# Designing a minibinder for UDP-4-amino-4,6-dideoxy-N-acetyl-beta-L-altrosamine N-acetyltransferase

Target sequence: MIKQMHKNFSCRGNLICNFVNLGPKEKELVRQWRNHDEIKKCMYSQKDISRKEHSDFILNLKHDENNFYWLIKTKTGGYLGVIYLNQVNYVSRNAYLGIYADPYSELSGKGKLLMGCLKYVAFTKFHLHTLKLEVIKDNHRAIEFYRREGFGIEGELIDFSYKNGRWSNVIIMGLINRKRKAEWK

Starting binder: DYDPMAELLLRYPQLSQKLKKLQRKQKAAGGKDPGLAAAIKATKKEAKAVEKKIEKQAEKEDAQ

Backbone model:
Amino acid sequence: MIKQMHKNFSCRGNLICNFVNLGPKEKELVRQWRNHDEIKKCMYSQKDISRKEHSDFILNLKHDENNFYWLIKTKTGGYLGVIYLNQVNYVSRNAYLGIYADPYSELSGKGKLLMGCLKYVAFTKFHLHTLKLEVIKDNHRAIEFYRREGFGIEGELIDFSYKNGRWSNVIIMGLINRKRKAEWK
Amino acid sequence: DYDPMAELLLRYPQLSQKLKKLQRKQKAAGGKDPGLAAAIKATKKEAKAVEKKIEKQAEKEDAQ
């Protein structure tokens, strides 16, 4: 296990807590968020995650060198959401990303704060060059959010998602690290 | 461009994969092959050394 990559980080006063370091209440919180209808409809799978499945998932993260999940706490101690990197490729220095905000919070600007933490970790701690994401084409708000965050559309996977009896296209978006390390802090 | 942290972060998973392969071979051999035992020990030592270099590099970068 790479201990440095499983550490907690801090960015602009927000605490970036690796899932492997969560206490029982925080583990249950992120499970409940992931099972929330607003979060599930943005995911490939609609199935609820049980406490056992979630606990096993987090246990397996301790030995996973390619997939990383973080809970973001605000400066004031509240919870903001989850960020993650999947399929980290150390040769090509890229990964897929994901973000989901606390679905119960009325705080504005959650996505931008979460994305800031994700870019900081990806580009200054993992030294990645490229980030990619997949988003269902119908999710126009997410696509516009990622566009404002500097992501560009790179492709479209036809009928790549099956939900509620229908297939949907999936948009591939990407971001290249063009800034110096200090600019992400 | 040269990126010393990126090189270290690449090296560690390579050693981790090598170690997993050696451990599977030793299990298949009944756990008694001394050549595999020596290779496992050497690979663990290399991985620990790379981990220490990663920690040192991270401290250097955090100080900037």

All structures and binding outcomes here are computed predictions, not experimental measurements.

## Ala6Leu, Glu51Asp and Asp62Phe

Problem: What do Ala6Leu in the binder's first helix and Glu51Asp and Asp62Phe in its second do together?

Solution: The mutant is predicted to bind far worse, with no reliable placement. Originally, Ala6 rests against target Arg93, Glu51 grazes the target's N-terminus, and Asp62 forms a salt bridge with target Lys125. Phenylalanine cannot supply that charge, though any of the mutations could be responsible.

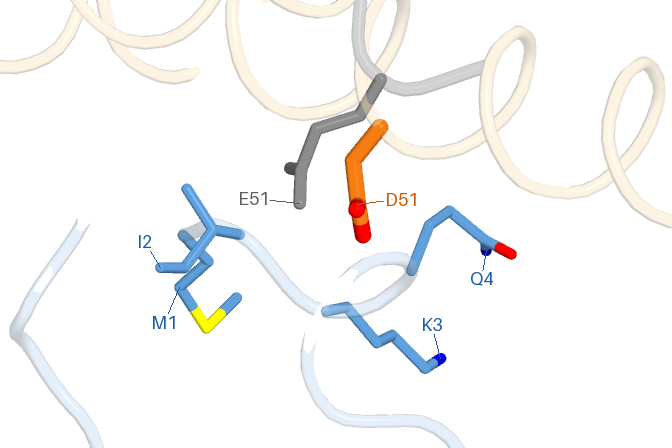
Glu51Asp beside target Met1, Ile2, Lys3 and Gln4, with the old side chain gray, the new one orange and target residues blue. Here and below, any dashes link polar atoms that lie close in one sampled model; a bond that most other predictions lack is treated as absent in the text.

## Glu61Leu

Problem: How does Glu61Leu, late in the second helix, fare?

Solution: It is predicted to be strongly deleterious. Glu61 hydrogen-bonds to target His127 and holds target Lys181 through a salt bridge and a backbone hydrogen bond. Leucine's side chain has no polar groups, which may explain why no dependable complex emerges.

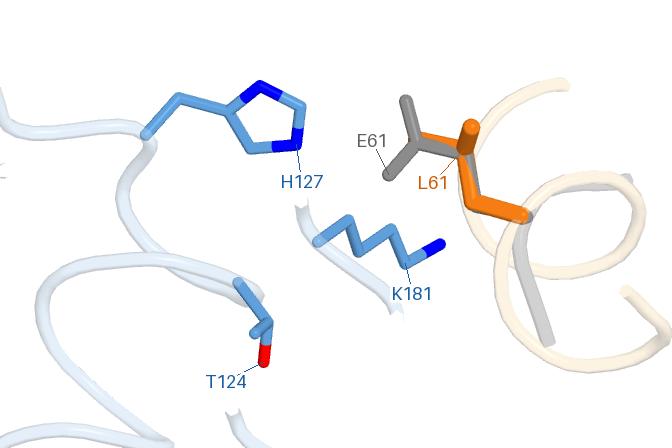
Glu61Leu overlaid on the earlier pose, near target Thr124, His127 and Lys181.

## Asp3Ser

Problem: What follows from Asp3Ser in the binder's opening loop?

Solution: The mutant is predicted to bind worse. Serine keeps the hydrogen bond to target His127, but loses aspartate's packing there and its salt bridge to target Arg93. A hydrogen bond alone seems insufficient.

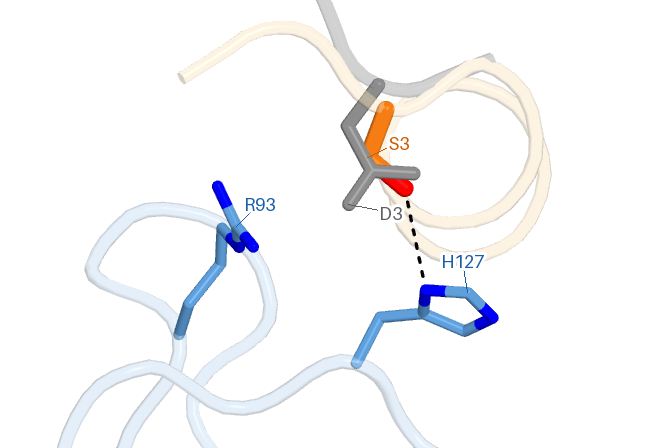
Asp3Ser with target Arg93 and His127.

## Pro13Arg

Problem: What is the effect of Pro13Arg in the first helix?

Solution: Binding is predicted to be worse. Pro13 nestles against target Ile2 and Tyr90, while the arginine mutant has no trustworthy pose. A long, charged side chain may fit this greasy patch poorly.

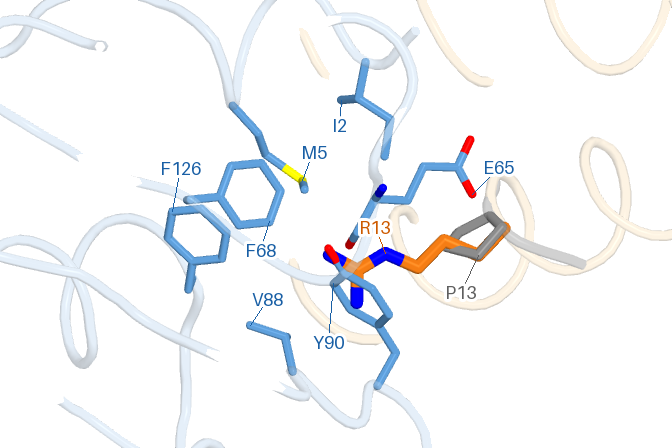
Pro13Arg overlaid on the earlier pose, near target Ile2, Glu65 and Tyr90.

## Tyr12Phe, Glu61Ile and Gln64Asn

Problem: What happens with Tyr12Phe in the first helix, Glu61Ile, and Gln64Asn at the binder's tail?

Solution: The combination is predicted to be strongly deleterious, and its placement is uncertain. Phe12 lacks the hydroxyl that bonds to the target's Met1 backbone, and Asn64 shortens a residue whose backbone bonds to target Lys185. Ile61 is a likely culprit, being nonpolar like leucine, but is not tested alone.

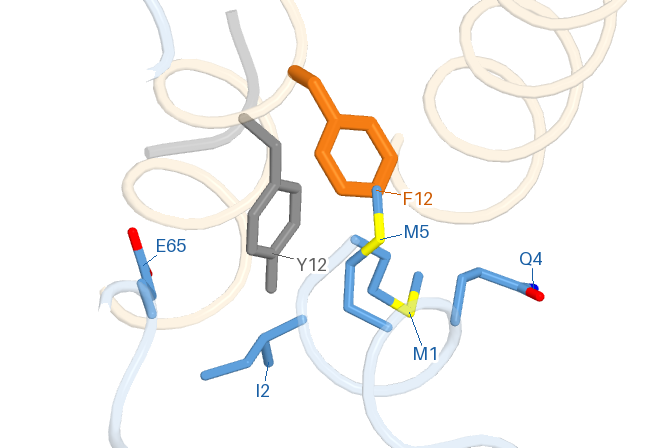
Tyr12Phe among target Met1, Ile2, Gln4, Met5 and Glu65.

## Glu61Gln

Problem: How does the binder respond to Glu61Gln?

Solution: It is predicted to bind far worse and finds no convincing pose. Glutamine has glutamate's length and can hydrogen-bond, but cannot form a salt bridge with target Lys181. The negative charge therefore appears important.

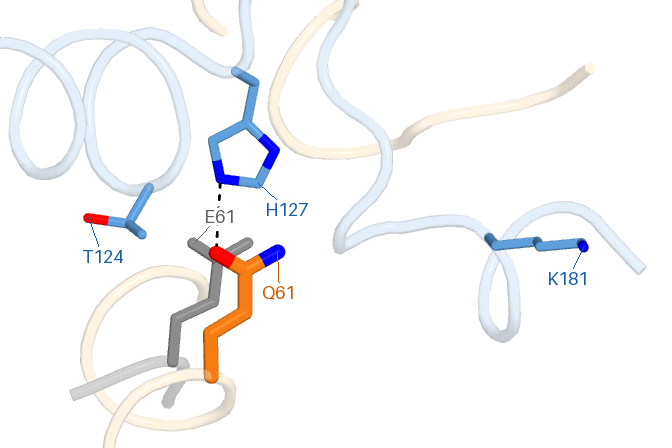
Glu61Gln near target Thr124, His127 and Lys181.

## Asp3Trp, Leu9Asn and Tyr12Phe

Problem: What comes of Asp3Trp with the first-helix mutations Leu9Asn and Tyr12Phe?

Solution: Much worse binding is predicted, without a credible pose. Trp3 removes the charge facing target Arg93, Asn9 puts a polar group where leucine meets target Met5, Tyr90 and Phe126, and Phe12 again drops the hydroxyl. Their effects cannot be separated.

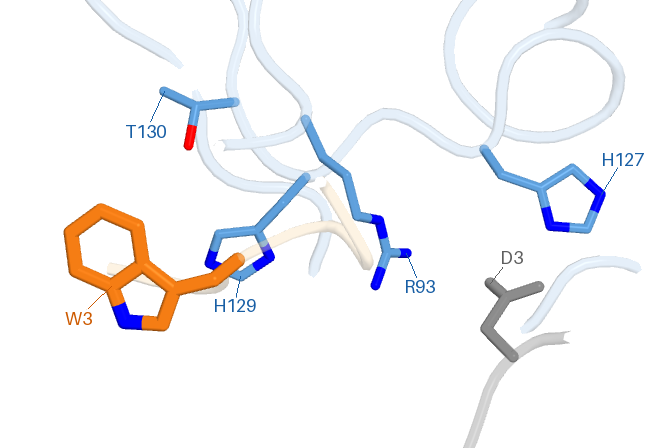
Asp3Trp overlaid on the earlier pose, near target Arg93 and His127.

## Tyr12Phe, Lys48Glu and Glu51Asn

Problem: How does Tyr12Phe fare with Lys48Glu and Glu51Asn in the second helix?

Solution: This mutant is predicted to bind better and becomes the working design. Phe12 loses its hydrogen bond but still touches target Met1, Ile2 and Glu65. Unlike the loosely engaged Glu51, Asn51 hydrogen-bonds to the backbone of target Met1 and Lys3, as suits an amide that can both donate and accept.

Position 48 has no stable contact before or after. Elsewhere, binder Ile54 gains target Ile2, and binder Ser16 loses its bond to target Glu65. No single mutation can be credited.

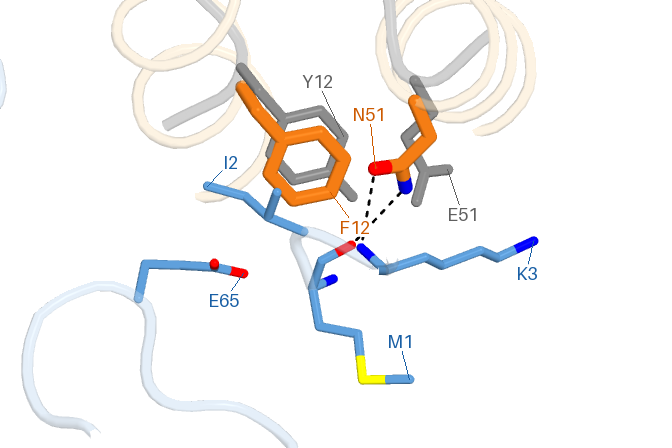
Tyr12Phe and Glu51Asn with target Met1, Ile2, Lys3 and Glu65.

## Asp3Glu, Ile54Leu and Asp62Ile

Problem: What do Asp3Glu and the second-helix mutations Ile54Leu and Asp62Ile do?

Solution: Together they are predicted to be highly deleterious, leaving the complex ill-defined. Glu3 lengthens the acid facing target Arg93, and Leu54 reshapes a side chain lying against target Ile2 and Gln4. Ile62 cannot pair with target Lys125, a plausible but unproven cause.

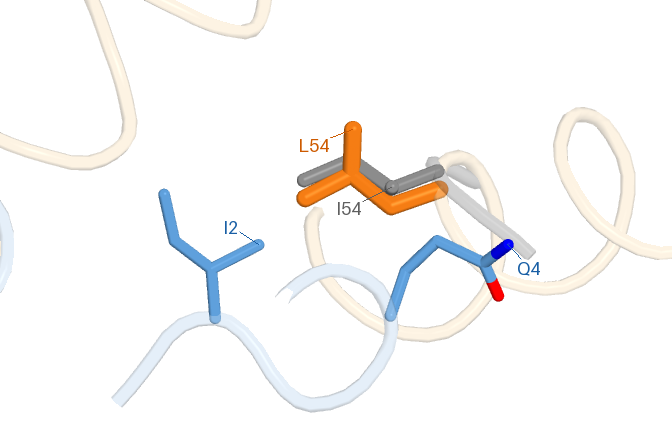
Ile54Leu overlaid on the earlier pose, beside target Ile2 and Gln4.

## Pro13Val

Problem: What does Pro13Val do to the first helix's fit?

Solution: The mutant is predicted to bind far better and is the new working design. Valine keeps proline's contact with target Tyr90 and trades target Ile2 for Glu65. Binder Phe12 shifts from target Ile2 to Lys3 and Met5, binder Leu9 leaves target Ile2 and Met5, and binder Ser16 regains its bond to target Glu65.

Valine is compact and nonpolar, unlike arginine, and has the backbone NH that proline lacks. That may let the helix settle more comfortably.

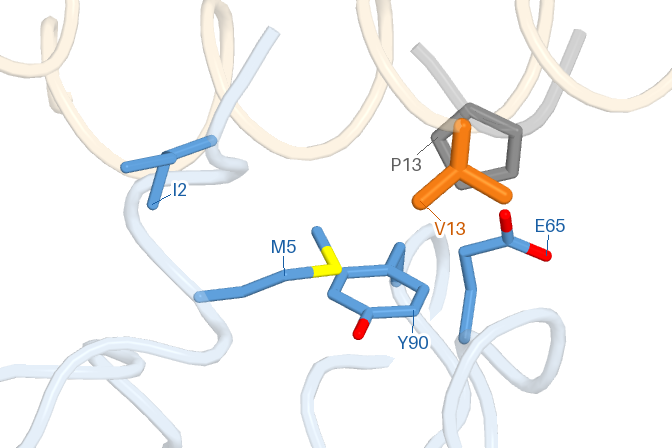
Pro13Val among target Ile2, Met5, Glu65 and Tyr90.

## Glu61Phe

Problem: What is the result of Glu61Phe?

Solution: It is predicted to be strongly deleterious. The ring lies against target Thr124 and His127, but the hydrogen bond to His127 and the salt bridge to target Lys181 disappear. Packing apparently cannot replace them.

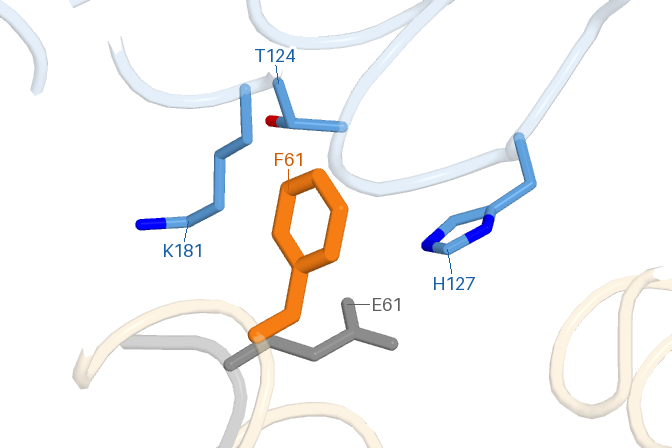
Glu61Phe with target Thr124, His127 and Lys181.

## Glu55Asn

Problem: How does Glu55Asn in the second helix affect binding?

Solution: The prediction is for much worse binding. Glu55 leans on target Gln4, whereas Asn55 hydrogen-bonds to target Lys7. Binder Glu48 and Asn51 lose touch with target Met1, and binder Phe12 trades target Lys3 for Gln4. This rearrangement may cost more than the new bond offers.

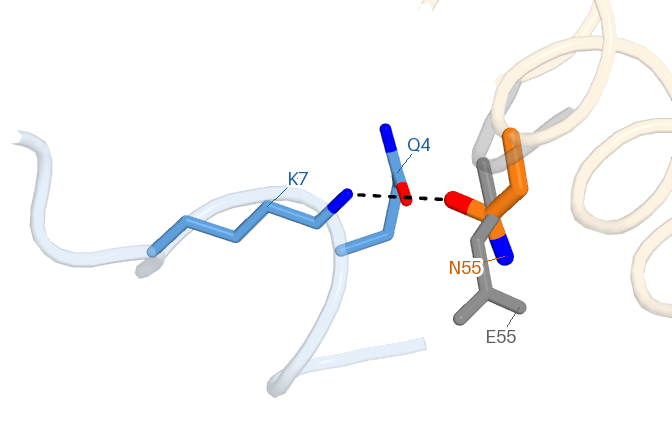
Glu55Asn with target Gln4 and Lys7.

## Phe12Tyr, Val13Pro and Glu48Lys

Problem: What happens when Phe12Tyr, Val13Pro and Glu48Lys restore the starting residues?

Solution: The mutant is predicted to bind far worse. Tyr12 bonds to the target's Met1 backbone again and Pro13 returns to target Ile2, but Lys48 lacks the contact Glu48 now makes with Met1. Binder Lys20 also loses its hold on target His63 and Glu65. Losing valine probably matters, given its predicted benefit alone.

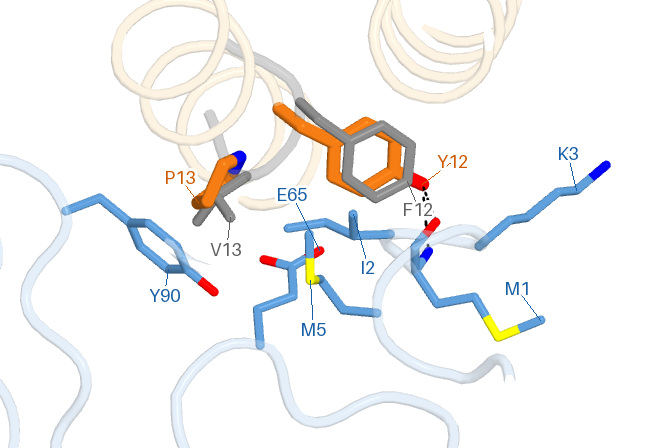
Phe12Tyr and Val13Pro near target Met1, Ile2, Glu65 and Tyr90.

## Phe12Tyr, Glu46Lys and Asn51Glu

Problem: What about Phe12Tyr with the second-helix mutations Glu46Lys and Asn51Glu?

Solution: This set is predicted to be deleterious. Tyr12 gains its bond to target Met1 but leaves target Lys3 and Met5. Glu51 bonds to the target's Lys3 backbone, replacing asparagine's bonds to the Ile2 and Gln4 backbone. Position 46 makes no lasting contact either way. The result suggests a preference for Phe12 with Asn51, without isolating either.

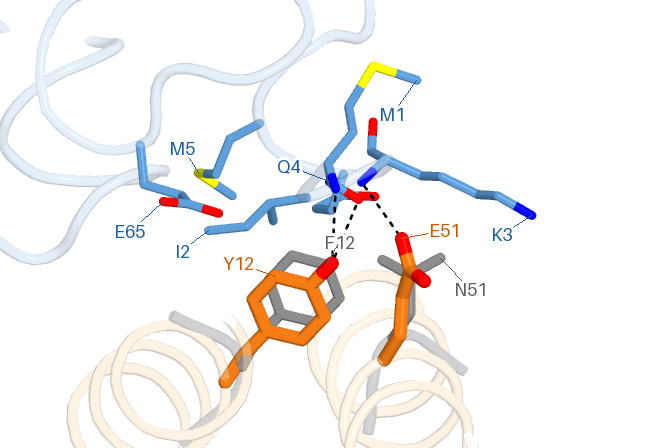
Asn51Glu and Phe12Tyr beside target Met1, Ile2, Lys3 and Gln4.

## Gln17Met

Problem: What does Gln17Met in the first helix change?

Solution: The mutant is predicted to bind worse. Neither residue steadily touches the target, so direct contacts do not explain this. Binder Phe12 does slip from target Lys3 and Met5 toward Ile2, hinting at an indirect effect.

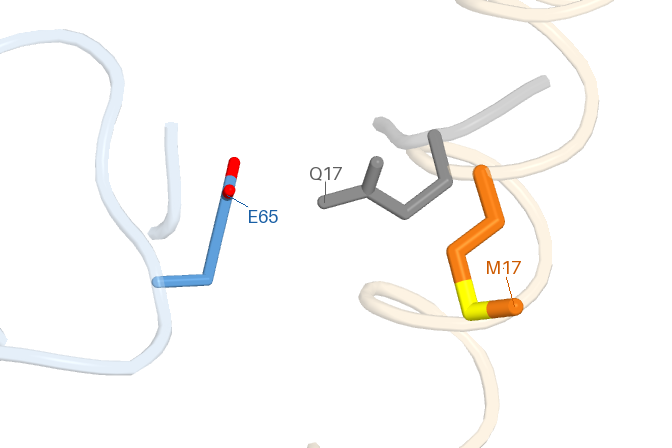
Gln17Met with target Glu65.

## Glu61Asp

Problem: How does Glu61Asp compare with the working design?

Solution: It is predicted to be strongly deleterious. Aspartate keeps the charge and the hydrogen bond to target His127, yet loses the salt bridge to target Lys181. Considering every substitution here, the position seems to need both charge and reach.

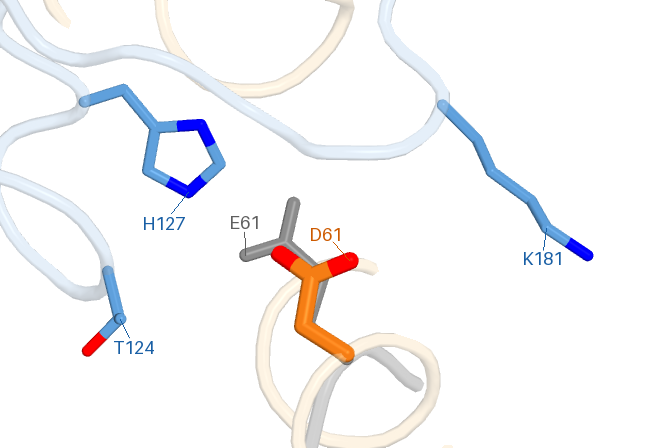
Glu61Asp with target Thr124, His127 and Lys181.

## Phe12Ile, Ser16Asp and Ala47Val

Problem: What results from Phe12Ile and Ser16Asp in the first helix with Ala47Val in the second?

Solution: Binding is predicted to be far worse, with no reliable pose. Ile12 removes the ring lying against target Met1, Lys3 and Met5, while Val47 adds bulk where alanine just brushes Met1. Asp16 may repel target Glu65, serine's hydrogen-bond partner. Any of these could contribute.

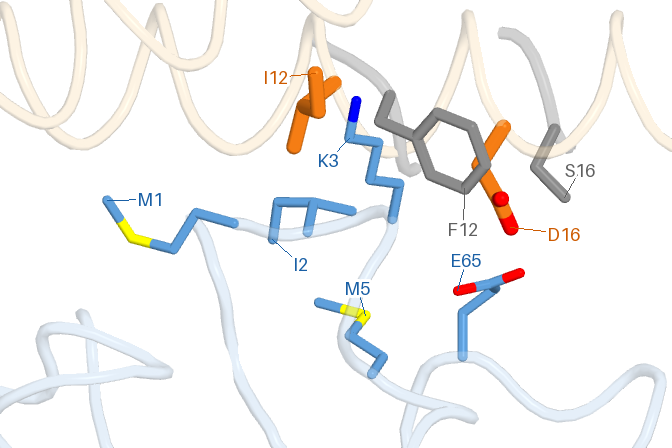
Phe12Ile and Ser16Asp near target Met1, Lys3, Met5 and Glu65.

## What this target wants

The best design carries Tyr12Phe, Pro13Val, Lys48Glu and Glu51Asn. It has a confidently modelled interface and is predicted to bind far better than the starting binder.

Final sequence: DYDPMAELLLRFVQLSQKLKKLQRKQKAAGGKDPGLAAAIKATKKEAEAVNKKIEKQAEKEDAQ

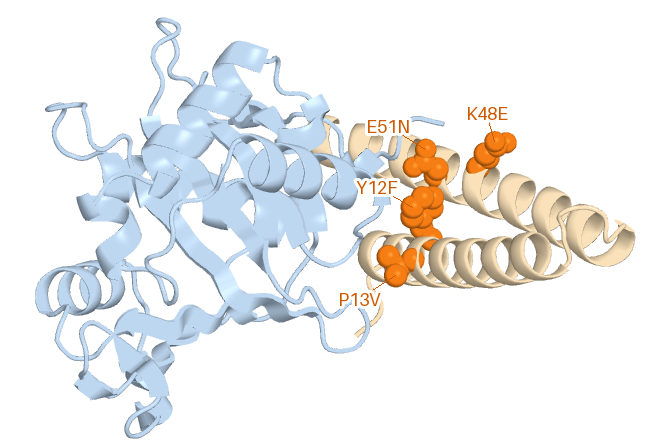
The final complex, with the target pale blue, the binder pale orange and side chains that differ from the start as orange spheres.

The predictions favor acidic binder residues facing the target's basic ones: Asp3 with Arg93, Glu61 with Lys181 and, less directly tested, Asp62 with Lys125. Asp3 and Glu61 also hydrogen-bond to target His127.

In the first helix, they favor compact, nonpolar Val13 against target Tyr90, accompanied by binder Leu9 and Leu10, with binder Ser16 and Lys20 engaging target Glu65. The target's N-terminus is held by the binder's aromatic Phe12 and backbone-bonding Asn51, a pair supported only in combination, while binder Ile54 and Glu55 meet target Gln4.

The predictions argue against shortening or neutralizing Glu61, serine at position 3, arginine or proline at 13, asparagine at 55 and methionine at 17. A new contact is not enough to improve predicted binding if established ones are lost along the way.